Engineer: The target is an Actinomycetes diadenosine tetraphosphate (Ap4A) hydrolase of the HIT family.

Target sequence: MRYPKAVTSRPTPHSGCLFCRPDDPESNEVLVEGDLVYVRRDNYPAAKGHVEVVPLRHVESYFDLTPEEAAETHELVKKARRMLDEEFHPDGYTIGINEGRAAGRTVDHVHIHLIPRYTGDVADPRGGVRHVLPGTDPDRWGA

Starting nanobody: EVQLVESGGGVVQPGGSLRLSCVASRITYRLYVMAWYRQTPGNQRDWLATIFLSGRARYADSVKGRFTVSRDNAKNTVYLQMNSLRPEDTALYYCRDSFGNYWGQGTLVTVSS

This is the structural model for those sequences.
Amino acid sequence: MRYPKAVTSRPTPHSGCLFCRPDDPESNEVLVEGDLVYVRRDNYPAAKGHVEVVPLRHVESYFDLTPEEAAETHELVKKARRMLDEEFHPDGYTIGINEGRAAGRTVDHVHIHLIPRYTGDVADPRGGVRHVLPGTDPDRWGA
Amino acid sequence: EVQLVESGGGVVQPGGSLRLSCVASRITYRLYVMAWYRQTPGNQRDWLATIFLSGRARYADSVKGRFTVSRDNAKNTVYLQMNSLRPEDTALYYCRDSFGNYWGQGTLVTVSS
Repeated sequence: MRYPKAVTSRPTPHSGCLFCRPDDPESNEVLVEGDLVYVRRDNYPAAKGHVEVVPLRHVESYFDLTPEEAAETHELVKKARRMLDEEFHPDGYTIGINEGRAAGRTVDHVHIHLIPRYTGDVADPRGGVRHVLPGTDPDRWGA
Repeated sequence: EVQLVESGGGVVQPGGSLRLSCVASRITYRLYVMAWYRQTPGNQRDWLATIFLSGRARYADSVKGRFTVSRDNAKNTVYLQMNSLRPEDTALYYCRDSFGNYWGQGTLVTVSS
């Protein structure tokens, strides 16, 4: 009679969540593995070098990250930026989180977007993240 | 652009071993994530193993326990040690820089009696 193997401490995958399966190369191209957080290539990149920083635990809200997860998230955003600087030499970054469906989240697992930006990638980049909603007019800010 | 050159392929009998090498050149960034894939005629490339800059590795279930990936960062070289080879391991083997998304040209492994 065989004893069952000890249960591992890895987080339990949430069914249907691609972010819960960093070990599945069909779902995830992992670039950095941390203790609690990892970096993956975006499957539908908005720009060359677009990556996401993602907790290993299935957690839906950025505001429910543990202090340790939040600290490592920050460290991995910085590490990913250095890696992207080396390869792609971007002129800037847009960094953001879509918290909740009203903000456009389609997968209910926290993921921080790190989007490299290149001079000329849009005609007028002023306003930045404000353009997620219509009506941003940077020319009016001096008024 | 990173250039990758695989070597060490050849013909072996079932149960045999081969060690593949992948030498990287023209490097402008660190080789953060390196991987091995293989391809049989008429099929897509299958992922086999990934090795991170730290030396930590992951393996596909089909090769776990038989294949070992390793790296020598001073030589910009990644290795695939293949043991207990089977006829179904016959394929063209590719090295990939997964971070920069560059591929080598491949090295052929044939396992037949």

Analyst: All structures and binding changes here are a computational model's predictions, not observations.

Engineer: Numbering each chain sequentially, what does the binder's Gly100 to Tyr do in CDR3?

Analyst: It is predicted to bind worse. A large ring replaces a flexible glycine, but neither design has a reliable placement on the target, so contacts cannot explain the loss.

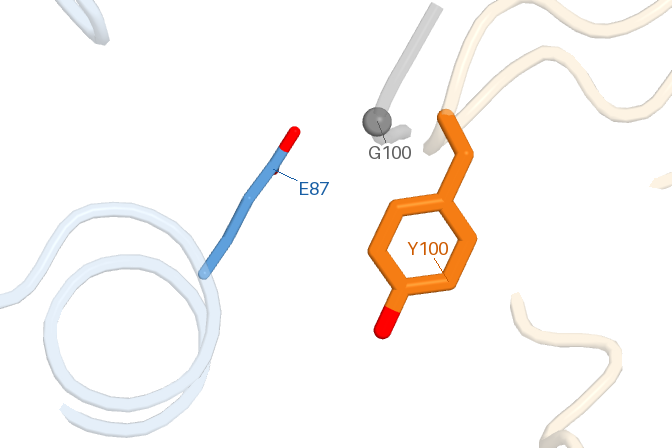
Gly100 to Tyr near target Glu87, with the old residue gray, the new orange and target residues blue. The close-ups each come from a single predicted structure, whose polar contacts are dashed; some don't hold up in repeat predictions, and the text doesn't count them.

Engineer: What about Arg58 to Tyr in CDR2?

Analyst: It comes out behind the start in the prediction. A positive charge gives way to an aromatic ring, with the binding geometry uncertain for both.

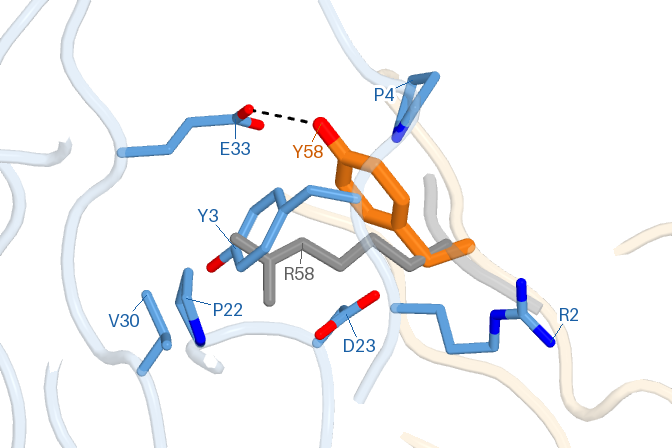
Arg58 to Tyr, with target Arg2, Tyr3, Pro4, Pro22, Asp23 and Glu33.

Engineer: And Arg96 to Lys in CDR3?

Analyst: Predicted binding is about unchanged. Lysine preserves the charge, though no target partner can be assigned. Arg96 stays.

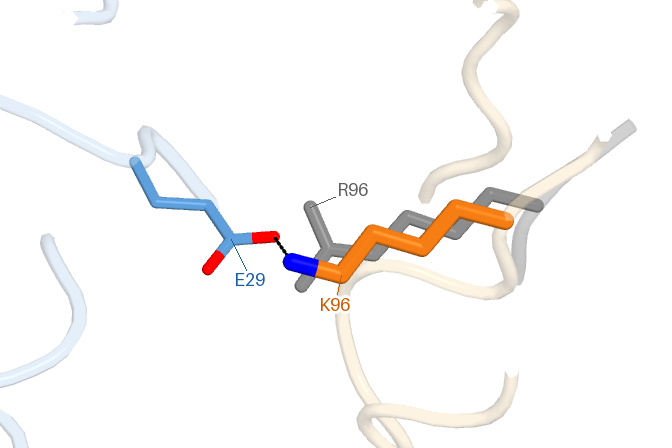
Arg96 to Lys, with target Glu29.

Engineer: How does Val33 to Arg in CDR1 fare?

Analyst: It is computed to be unfavorable. A compact hydrophobic side chain becomes long and charged, but what it faces is unclear.

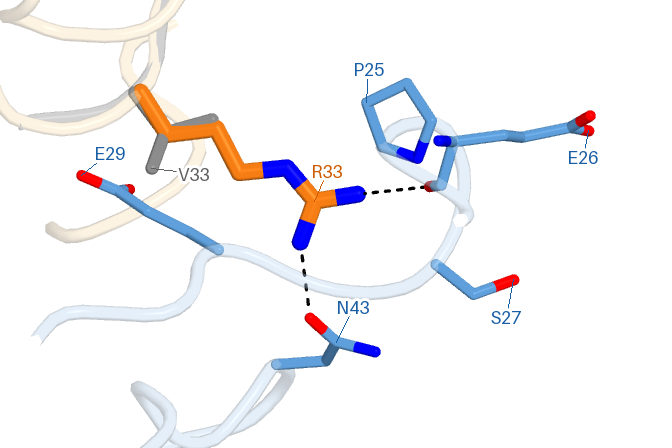
Val33 to Arg, with the old binder overlaid on the new pose near target Pro25, Glu26 and Glu29.

Engineer: Phe99 to Thr in CDR3?

Analyst: That is a predicted loss. Threonine offers less hydrophobic surface, which might matter, although the docking is too uncertain to tell.

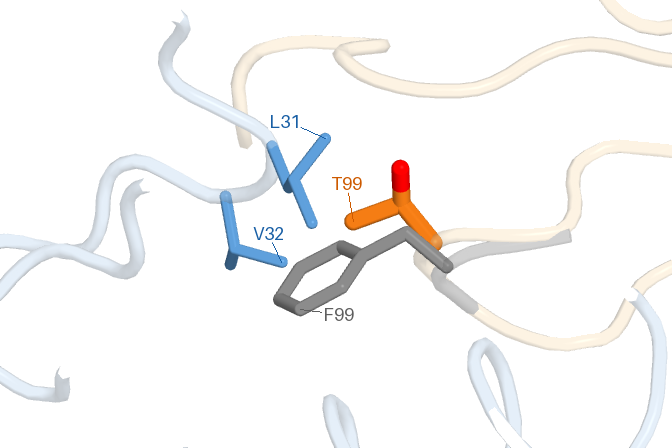
Phe99 to Thr, with the old binder overlaid on the new pose near target Leu31 and Val32.

Engineer: What happens with Arg56 to Ser in CDR2?

Analyst: The variant is predicted to bind worse. It gives up charge and reach, again without a trustworthy view of the contacts.

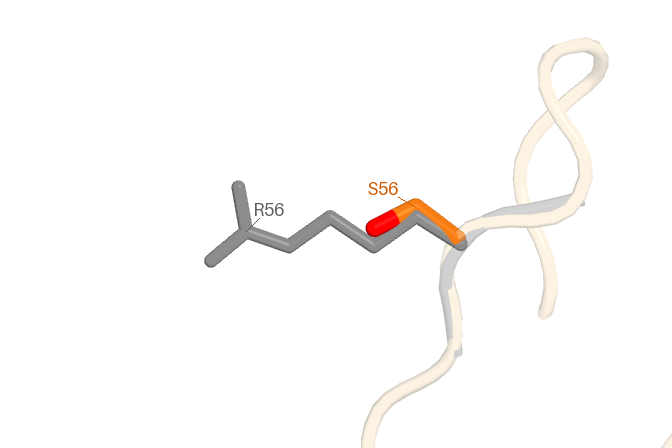
Arg56 to Ser, with the old binder overlaid on the new pose and no target residue close enough to draw.

Engineer: Suppose Phe52 to Trp in CDR2 comes with Tyr102 to Asn in CDR3.

Analyst: The pair comes out behind in the prediction. One ring grows and another disappears. The interface remains undefined, and neither replacement can be blamed alone.

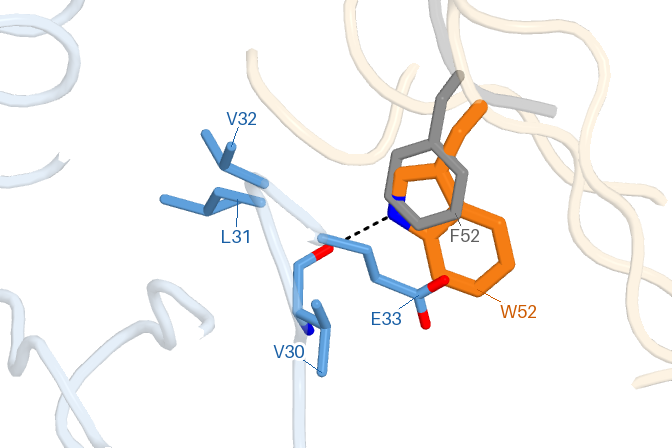
Phe52 to Trp, with target Val30, Leu31, Val32 and Glu33.

Engineer: Back in CDR1, what about Val33 to Ile?

Analyst: It is computed to be unfavorable. Both isoleucine and arginine are larger than valine, so size may matter here, though no dependable contacts confirm that.

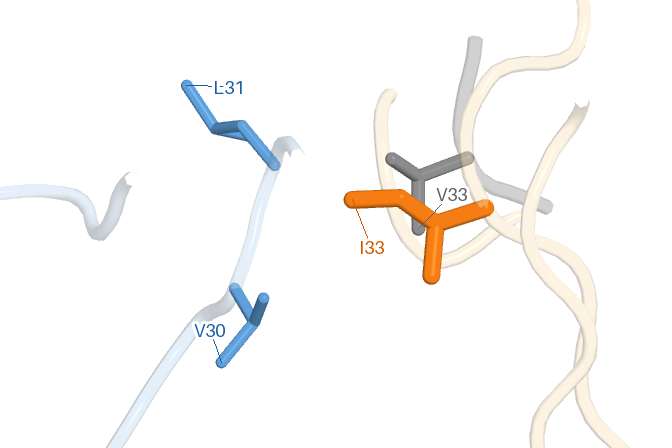
Val33 to Ile, with target Val30 and Leu31.

Engineer: And Phe99 to Tyr in CDR3?

Analyst: A predicted loss, so the start remains the running best. Like threonine, tyrosine brings a hydroxyl. The position may prefer a wholly nonpolar side chain, but the binder's placement is still unsettled.

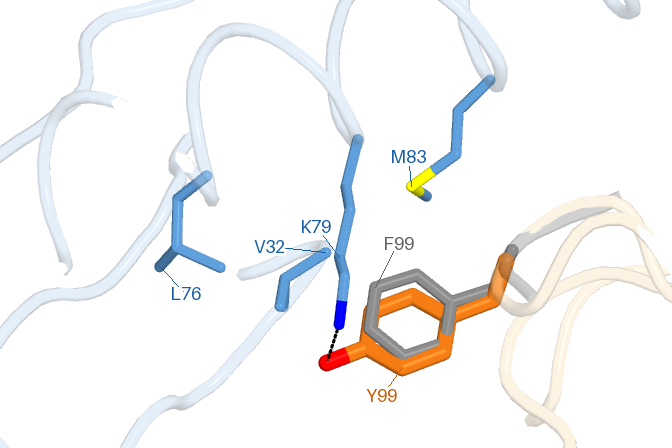
Phe99 to Tyr, with the old binder overlaid on the new pose near target Val32, Leu76, Lys79 and Met83.

Engineer: What does Thr28 to His do in CDR1?

Analyst: It is predicted to bind better and becomes the running best. The binder now adopts a defined position, yet His28 makes no consistent contact with the target. An effect on loop shape is possible, but the contacts do not explain the gain.

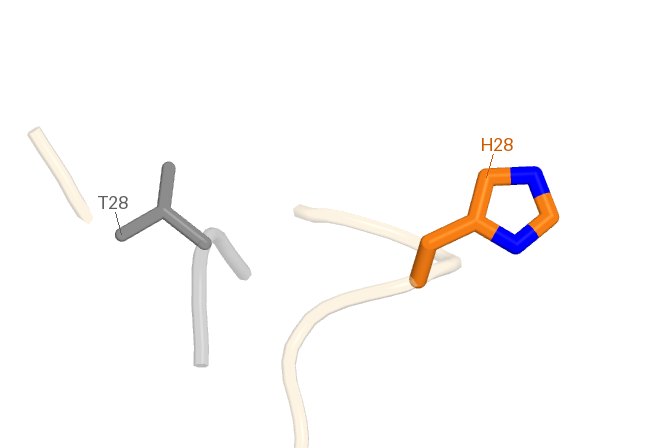
Thr28 to His, with the old binder overlaid on the new pose and no target residue close enough to draw.

Engineer: With His28 in place, how does Gly100 to Ser in CDR3 fare?

Analyst: It is a large predicted loss. Gly100 only grazes target Phe88, and with serine the binder no longer docks reliably. Since tyrosine also fares worse in the starting design, this spot may need glycine's small size or backbone freedom. Gly100 stays.

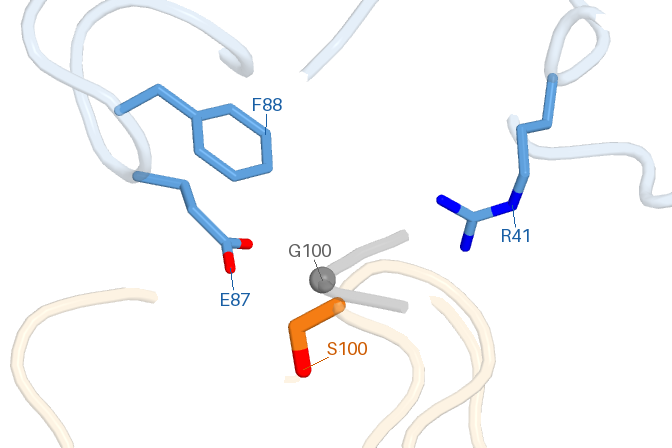
Gly100 to Ser, with target Arg41, Glu87 and Phe88.

Engineer: What about Arg58 to Tyr in CDR2 on this running best?

Analyst: It comes out ahead in the prediction and is kept. Arg58 forms a salt bridge with target Glu33, hydrogen bonds to the backbone of Pro22 and rests against Asp23. Tyr58 instead hydrogen bonds to Glu33 and lies against it and target Arg2, Tyr3 and Pro4. Elsewhere, binder Trp47 meets target Met1 and binder Phe52 meets target Leu31, while binder Ser98 loses its hydrogen bond to target Glu29.

The ring plausibly adds packing while keeping a polar link to Glu33. The same replacement is computed to be unfavorable without His28, so its value appears to depend on the rest of the binder.

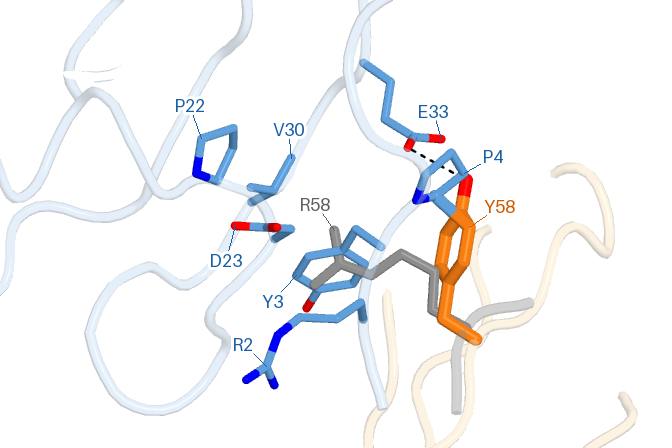
Arg58 to Tyr, with target Arg2, Tyr3, Pro4, Pro22, Asp23 and Glu33.

Engineer: And Phe99 to Leu in CDR3?

Analyst: That is computed to be favorable, giving a new running best. Phe99 sits against Leu31 on a target strand and the helical residues Met83, Leu84, Glu87 and Phe88. Leucine keeps only Leu31, Met83 and Glu87. Meanwhile, binder Ser98 regains its hydrogen bond to target Glu29, and binder Tyr29 gains one to Glu87. Binder Trp47 leaves Met1, and binder Asp97 comes close to the similarly charged Glu87.

Leucine stays nonpolar, unlike threonine and tyrosine, and its smaller bulk than phenylalanine may let the neighboring residues settle better.

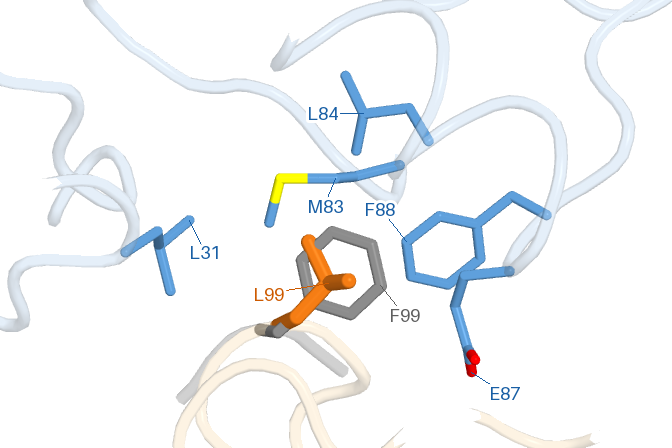
Phe99 to Leu, with target Leu31, Met83, Leu84, Glu87 and Phe88.

Engineer: What about Tyr29 to Asn in CDR1 together with Asn101 to Ala in CDR3?

Analyst: The pair is a predicted gain, and both carry forward. Tyr29 touches and hydrogen bonds to target Glu87, whereas Asn29 has no lasting target partner. Asn101 lies against target Arg41, which alanine only brushes. Binder Tyr58 also loses contact with target Tyr3. These lost contacts do not explain the improvement, and neither replacement can be credited separately.

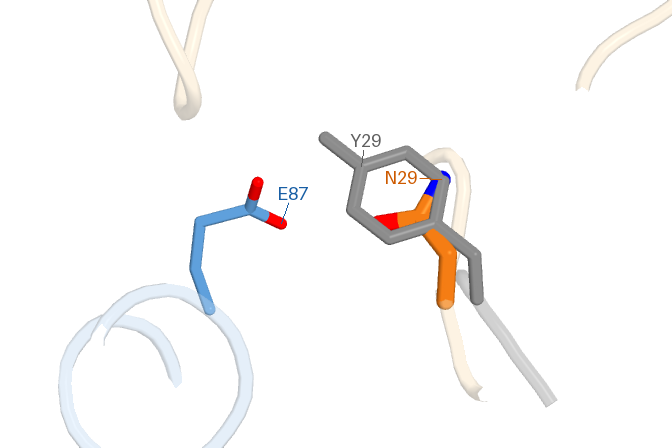
Tyr29 to Asn, with target Glu87.

Engineer: How do Arg96 to Ser and Ser98 to Val fare together in CDR3?

Analyst: The variant is predicted to bind far worse and is dropped. In the running best, both residues press against target Glu29, Arg96 making a salt bridge and Ser98 a hydrogen bond. Afterward, there is no reliable binding position. Serine lacks the charge and valine the hydroxyl, so losing this grip may outweigh any relief of repulsion between Arg96 and target Arg41. Their separate effects are unknown.

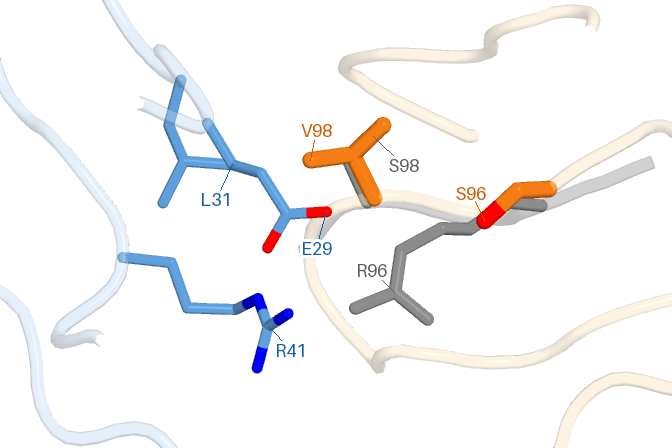
Arg96 to Ser and Ser98 to Val, with target Glu29, Leu31 and Arg41.

Engineer: Which design is best overall?

Analyst: The one combining Thr28 to His, Tyr29 to Asn, Arg58 to Tyr, Phe99 to Leu and Asn101 to Ala. It is predicted to bind far better than the start, with a confidently modelled interface.

Final sequence: EVQLVESGGGVVQPGGSLRLSCVASRIHNRLYVMAWYRQTPGNQRDWLATIFLSGRAYYADSVKGRFTVSRDNAKNTVYLQMNSLRPEDTALYYCRDSLGAYWGQGTLVTVSS

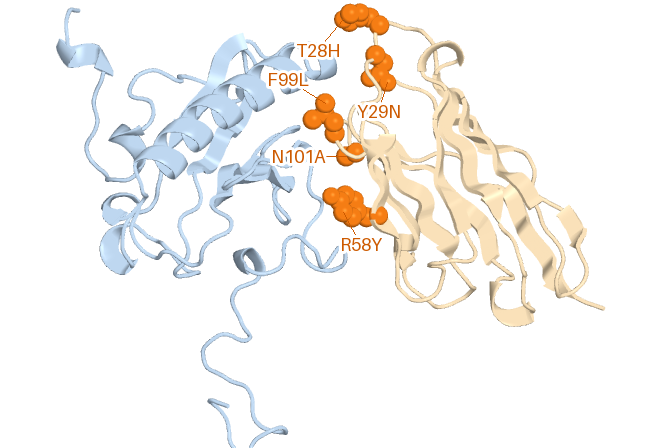
The whole final complex, with the target pale blue, the binder pale orange and side chains that differ from the start as orange spheres.

Engineer: What does this target want from a binder?

Analyst: The predictions favor polar partners for its glutamates. Binder Arg96 and Ser98 offer a positive charge and a hydroxyl to target Glu29, and binder Arg56 and Tyr58 do the same for Glu33. Binder Tyr32 and Tyr102 hydrogen bond to Glu86 and Glu87, respectively, on the target helix.

They also favor a medium-sized nonpolar side chain at binder position 99, against target Leu31 and Met83. Further packing comes from binder Val33 on target Leu31, Phe52 on Val30 and Glu33, and framework Trp47 on Pro25. His28 and the Asn29 and Ala101 pair are favored despite little direct contact.

The predictions argue against replacing the binder's Gly100, enlarging Val33, putting a hydroxyl at position 99, shortening Arg56 to serine, or removing Arg96 and Ser98 together. Several of those cautions come from designs with uncertain placement, so they may not hold in every background.